User: The target is methyltransferase type 12 from Methylorubrum populi: MYYNTARDDCANLNMIVDEAIPDRRSLRMLEFASGYGRMTRFLAARDDRYKMTACDIHPQAVEFVSQKLKIPAFVSNSVPEKLDISGRFDCVFTLSFFTHVPLSTWFRWLEKLWSLVDVGGLLIFTTHGHVTHQLREPNIPIVDGFGFRSGSEQHDLDQDEFGTTYSLPEFVVQQIRKLPNSRIQSFREGLWFGHQDAYCILKLPN

The starting nanobody, numbered sequentially along its chain: DVQLVESGGGLVQPGGSLRLSCAASESIASVSLMAWYRQGPGEQRELVAVIVSNGITDYADSVKGRFTISRDNAKNMVYLLMSNLRPEDTAVYYCNRGSGSPWGQGTQVTVSS

This is the structural model for those sequences.
């Protein structure tokens, strides 16, 4: 079951990318918040489809991906503006990252990840939308499309202010409209794990 | 599962107008985002317009200024008013909330002189 789930996640990503930019090969893909490479290893094995780079906050996870999986990997940062990744990507993808981000840094993370996308490229991310909210925590208050619960979930001892985040489409679309040269390429409610929403944002030329 | 039925397509001359309708089988009042997509001959399906429950809309550049998305939650309807139609707008148009439900049959729009 676990390996089957990773393949389903990769199939979701491939479908979104194929819908948006079907004719391109060797896409420079950044997987942000990649953990120990659950999806990364399968994405990297797909012929010449992606040139993978991984990024995660935990140095041990980055070491595993770089040394055991032989995939370029970098340690991220808890502060968006301090994220030090050189270059631009054809795709930036993050699964279940914005499901933990507090309001104070939510747009700052979106903006930072957007800055890493090259013209003609994609930013793909997932959120806890209406489906997740109703399924898991319907009693968490939503104000202007946003809800947050400080988590006791496992995370390192850094001063991360991560928790459990609900970002409904009305909130997310407002944030996307602040991004320069952005277009919503696709939206799928409840696509990931049967409950998380998926957004694909295309970067247009000036 | 919410079922969505598209209608209102047809044959129209360039410069003409059509209003597409999307009838939902259940209440859409709680559905935060509704969207129209289209798929032209031999092309990938693309997002055309979105409307969020708070009234915010967004459009593909190719239709901006010509198409207007709206919703009527009381009637469980979503609309796409298309004006100044061009041959490249020829496509099957689909309404969706992106839930993973199968795409419907769609409604054909053909712009031909």
């Amino acid at each position: 079951m676990y390996y089957n789930t990773a393949r389903d996640d990769c199939a979701n990503l491939n479908m979104i990318v194929d819908e948006a930019i079907p004719d391109r090969r060797s896409l420079r893909m950044l997987e942000f918040a990649s953990g120990y490479g659950r999806m990364t290893r399968f994405l990297a094995a797909r012929d010449d489809r992606y040139k993978m780079t991984a990024c995660d906050i935990h140095p041990q996870a980055v070491e595993f991906v770089s040394q055991k999986l032989k995939i370029p990997a970098f340690v991220s940062n808890s502060v968006p503006e301090k994220l030090d990744i050189s270059g631009r990507f054809d795709c930036v993808f993050t699964l279940s990252f914005f499901t933990h981000v507090p309001l104070s840094t939510w747009f700052r993370w979106l903006e930072k990840l957007w800055s890493l996308v090259d013209v003609g490229g994609l930013l793909i991310f997932t959120t806890h939308g209406h489906v997740t909210h109703q399924l898991r925590e319907p009693n968490i208050p939503i104000v202007d499309g946003f809800g947050f619960r400080s988590g006791s979930e496992q995370h390192d001892l850094d001063q991360d202010e991560f928790g459990t985040t609900y970002s409904l489409p009305e909130f997310v679309v407002q944030q996307i409209r602040k991004l320069p040269n952005s277009r919503i390429q696709s939206f799928r409610e409840g696509l990931w794990f049967g409950h998380q929403d998926a957004y694909c944002i295309l970067k247009l030329p000036n | 599962d919410v079922q969505l039925v598209e209608s209102g397509g047809g044959l129209v001359q360039p410069g003409g107008s059509l209003r597409l309708s999307c009838a939902a089988s259940e209440s859409i009042a709680s559905v935060s985002l509704m969207a129209w997509y289209r798929q032209g001959p031999g092309e990938q399906r693309e997002l055309v317009a979105v409307i969020v429950s708070n009234g915010i809309t967004d459009y593909a550049d190719s239709v901006k200024g010509r198409f207007t998305i709206s919703r009527d939650n009381a009637k469980n309807m979503v609309y796409l008013l298309m004006s100044n139609l061009r041959p490249e707008d020829t496509a099957v148009y689909y309404c969706n909330r992106g839930s993973g439900s199968p795409w419907g049959q769609g409604t054909q729009v053909t712009v031909s002189s």

Reply: All structures and outcomes here are model predictions, not experimental results.

User: Would the variant with L to F at position 33 beat the starting design at binding?

Reply: Most likely yes, by far, and it becomes the incumbent. In the binder's CDR1, L33 rests against the target's P169 and F187, whereas F33 meets V173 and F187. The larger aromatic ring probably fills this hydrophobic patch better.

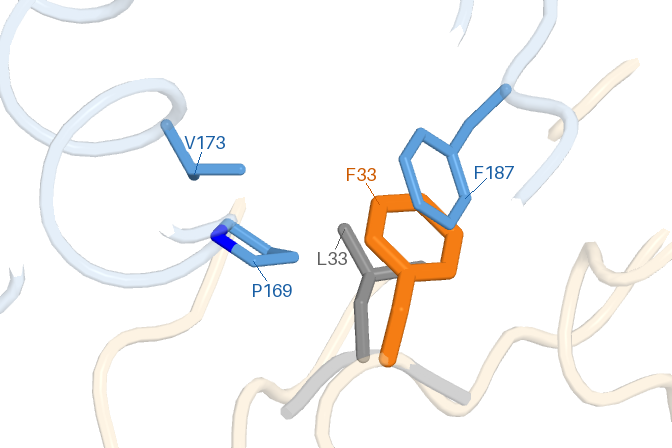
L to F at position 33 near target P169, V173 and F187, with the old side chain gray, the new orange and target residues blue. In every panel, a dashed line is a polar contact in that particular model; the text counts only contacts that most of the models share.

User: Will the target be bound less tightly after F to Y at position 33?

Reply: Yes, far less tightly, the predictions say. The variant has no reliable pose. Tyrosine adds only a hydroxyl, which may be hard to accommodate beside the target's nonpolar V173 and F187.

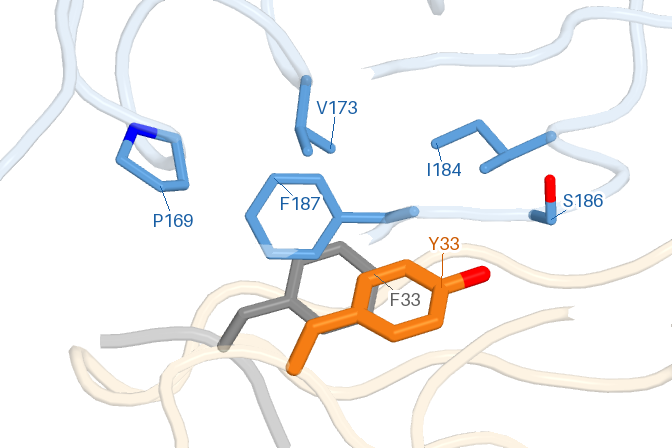
F to Y at position 33, with target P169, V173, I184, S186 and F187.

User: Do F to L at position 33 and N to D at position 54 together reduce binding?

Reply: Yes, predicted binding drops sharply, and the placement becomes uncertain. One edit gives up the favorable ring. The other puts an acid in CDR2 where N54 touches the target's E170, possibly causing repulsion. Their shares can't be separated.

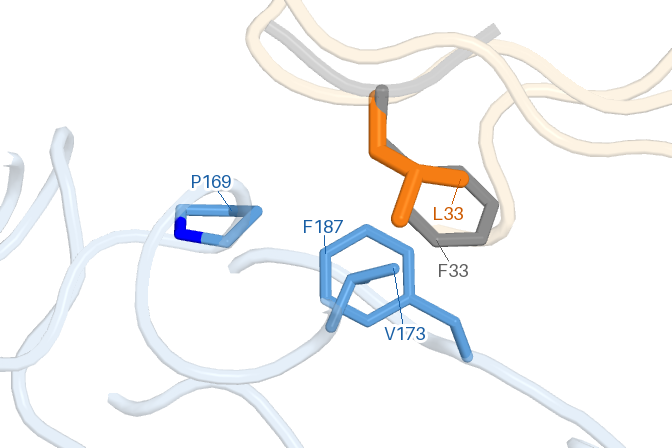
F to L at position 33, with target P169, V173 and F187.

User: Would N to Y at position 54 beat the incumbent?

Reply: Probably not; they'd be about even. Either side chain leans on the target's E170, and the ring finds no new partner.

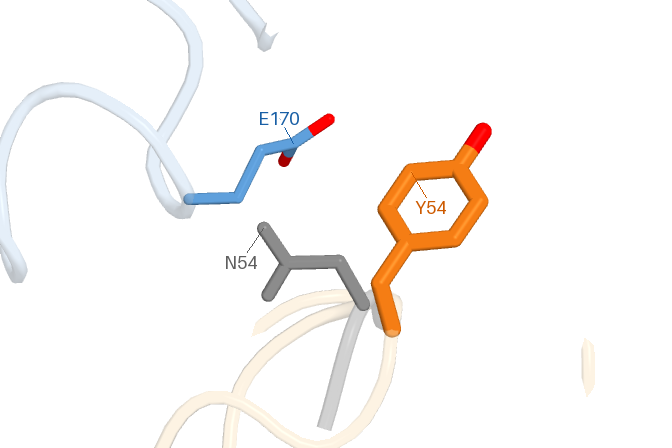
N to Y at position 54, with target E170.

User: Is the target held less tightly after G to P at position 98?

Reply: Yes, much less tightly in the model, with no dependable pose. In CDR3, G98 makes a backbone-to-backbone hydrogen bond with the target's E189. Proline lacks an amide hydrogen and stiffens the loop, either of which could disrupt that pairing.

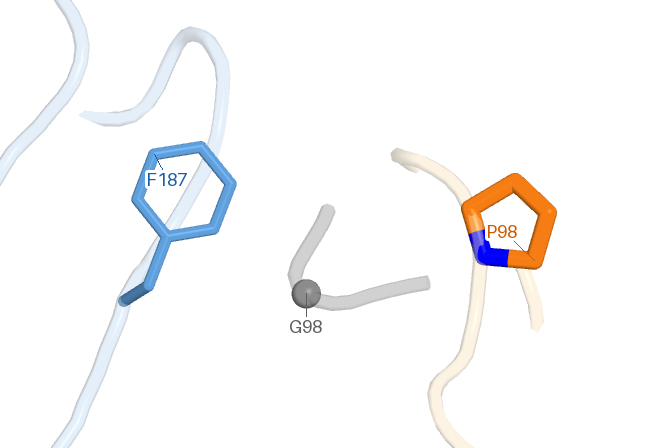
G to P at position 98, laid onto the earlier pose, with target F187.

User: Does G to T at position 98 reduce binding?

Reply: Yes, it is predicted to. T98 hydrogen-bonds to the backbone of the target's F187 and E189, replacing glycine's backbone pairing. These contacts alone don't explain the decline.

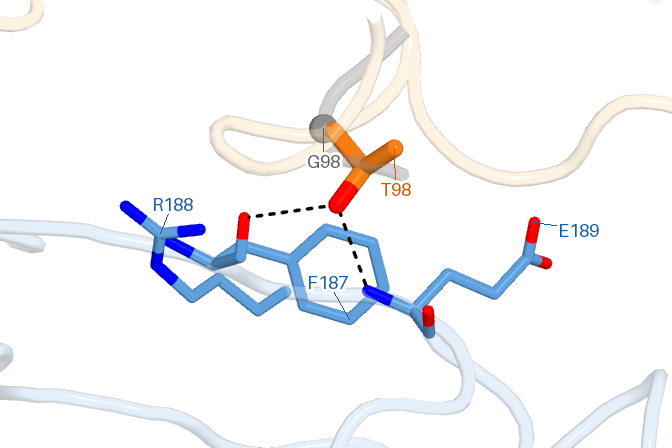
G to T at position 98, with target F187, R188 and E189.

User: Would G to L at position 98 outperform the incumbent?

Reply: Probably not; it would fall far short. The model can't place it with confidence. A branched, nonpolar side chain may suit this spot beside the target's polar backbone poorly.

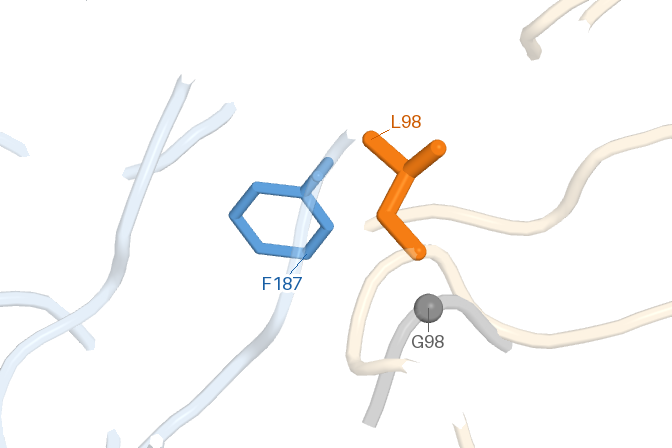
G to L at position 98, laid onto the earlier pose, with target F187.

User: Will binding be looser after S to T at position 99?

Reply: No, it is expected to be about equally tight. S99 in CDR3 only grazes the target's E189, and T99 makes no lasting contact, so little seems at stake.

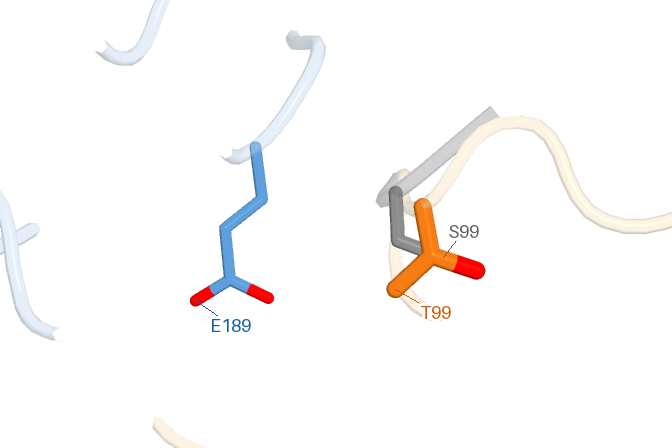
S to T at position 99, with target E189.

User: Does D to Y at position 58 reduce binding?

Reply: No, it increases predicted binding, and this variant becomes the incumbent. In CDR2, D58 touches only the target's R177. Y58 keeps that contact, lies against I184, and hydrogen-bonds to the backbone of S182 and I184. Tyrosine likely suits this site by offering both a ring for packing and a hydroxyl that can reach the strand. The binder's L47 also gains contact with I184, and its S99 with R188.

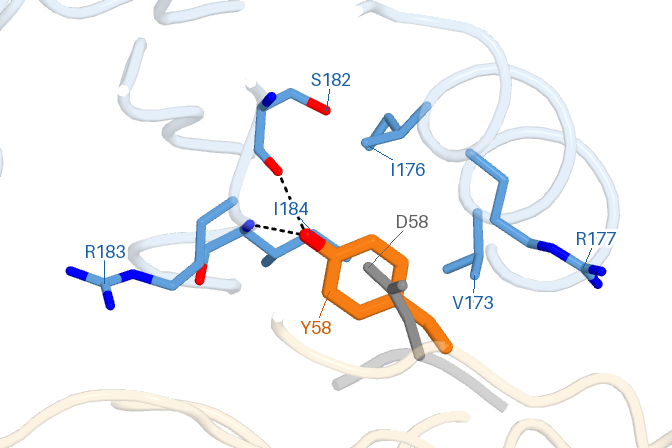
D to Y at position 58, with target V173, I176, R177, S182, R183 and I184.

User: Would V to P at position 52 beat the incumbent?

Reply: Probably not; it would fall short. V52 in CDR2 nestles against P169, E170 and V173 on a target helix. With proline, the binder adopts another pose and this residue merely brushes Q174, perhaps because the loop changes shape.

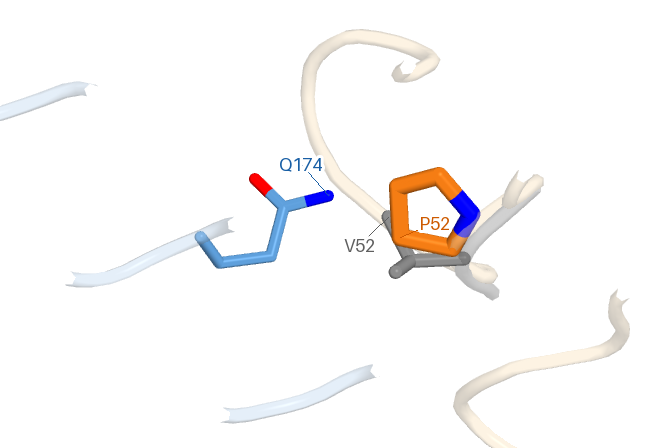
V to P at position 52, with the old binder laid onto the new pose and target Q174.

User: Will the target be bound less tightly after V to F at position 50?

Reply: Yes, far less tightly by prediction, and no convincing pose emerges. V50 in CDR2 hardly reaches the target's I184, but that needn't mean there is room for a ring, which may crowd the interface.

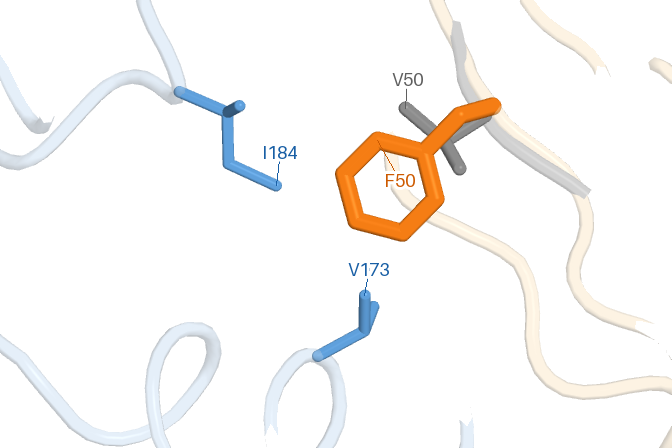
V to F at position 50, laid onto the earlier pose, with target V173 and I184.

User: Do T to E at position 57 and G to Q at position 98 together reduce binding?

Reply: No, computed binding increases, and both edits join the incumbent. In CDR2, E57 keeps threonine's backbone hydrogen bond to the target's R177. G98 by now only skims the target's F187, whereas Q98 lies against F187 and R188. The binder's I56 gains contact with R177, and its S99 a hydrogen bond to F187's backbone. Glutamine's unbranched, polar-tipped chain may fit where the earlier replacements don't, but the background has changed, and neither edit can be credited alone.

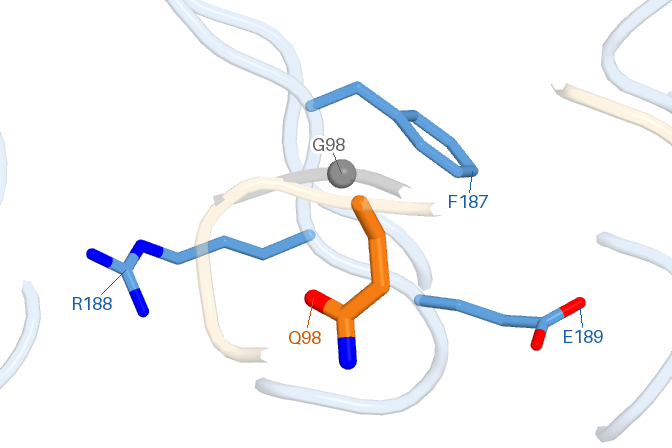
G to Q at position 98, with target F187, R188 and E189.

User: Would E to D at position 57 plus S to T at position 99 beat the incumbent?

Reply: Probably not; they'd be roughly level. D57 retains its backbone bond to the target's R177. T99 keeps serine's bonds to F187 and contact with R188, and also touches S186. Both positions rely on backbone bonding, which may explain the tolerance.

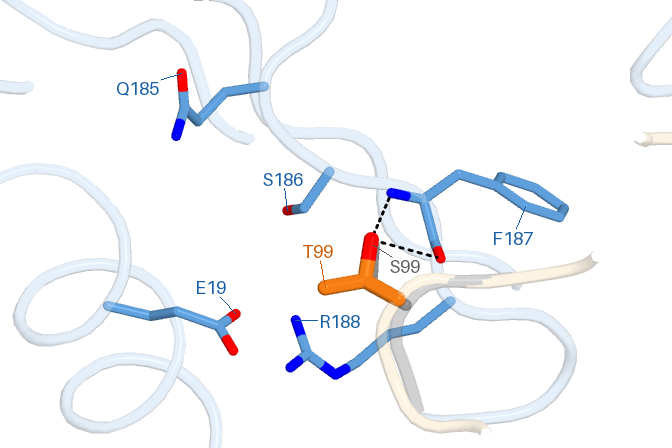
S to T at position 99, with target E19, Q185, S186, F187 and R188.

User: Will this incumbent bind less tightly after V to P at position 52?

Reply: Yes, far less tightly in the prediction, this time without a trustworthy pose. Proline again seems unable to replace valine against the target's P169, E170 and V173.

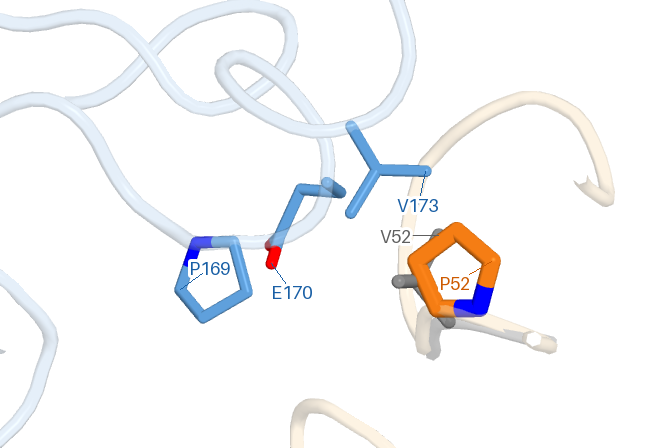
V to P at position 52, laid onto the earlier pose, with target P169, E170 and V173.

User: Does F to R at position 33 reduce binding?

Reply: Yes, modelled binding falls steeply, leaving no settled pose. F33 now sits among the target's P169, V173 and F187, a nonpolar patch where burying a charge is probably costly.

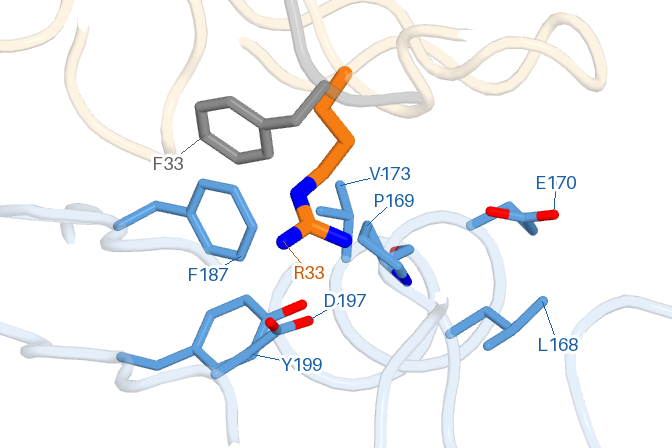
F to R at position 33, laid onto the earlier pose, with target L168, P169, E170, V173, F187, D197 and Y199.

User: Which design is best overall?

Reply: The one carrying F33, E57, Y58 and Q98, which has a confidently modelled interface and is predicted to bind far better than the start: DVQLVESGGGLVQPGGSLRLSCAASESIASVSFMAWYRQGPGEQRELVAVIVSNGIEYYADSVKGRFTISRDNAKNMVYLLMSNLRPEDTAVYYCNRQSGSPWGQGTQVTVSS

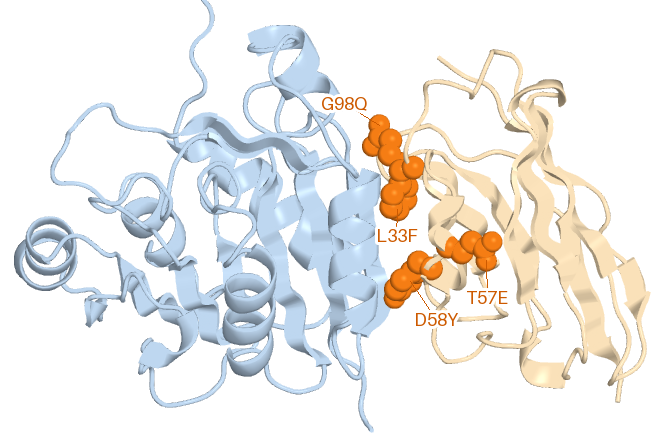
The final complex, with the target pale blue, the binder pale orange and side chains that differ from the start as orange spheres.

User: What does this target want from a binder?

Reply: The predictions favor covering the target's helix from P169 to R177 and its strand from S182 to R188. On the binder, they favor phenylalanine at 33 for the hydrophobic patch, valine at 52 against the helix, and tyrosine at 58 bridging helix and strand. Glutamine at 98 is favored together with glutamate at 57, while 57 and 99 supply backbone bonds and tolerate conservative edits.

Around this core, the binder's S32 and S53 hydrogen-bond to E170, and its E46 and R97 form salt bridges with R183 and E189, though no variant tests these positions. The predictions disfavor leucine, tyrosine or arginine at 33, phenylalanine at 50, proline at 52, and proline, leucine or threonine at 98, with aspartate at 54 only a suspect.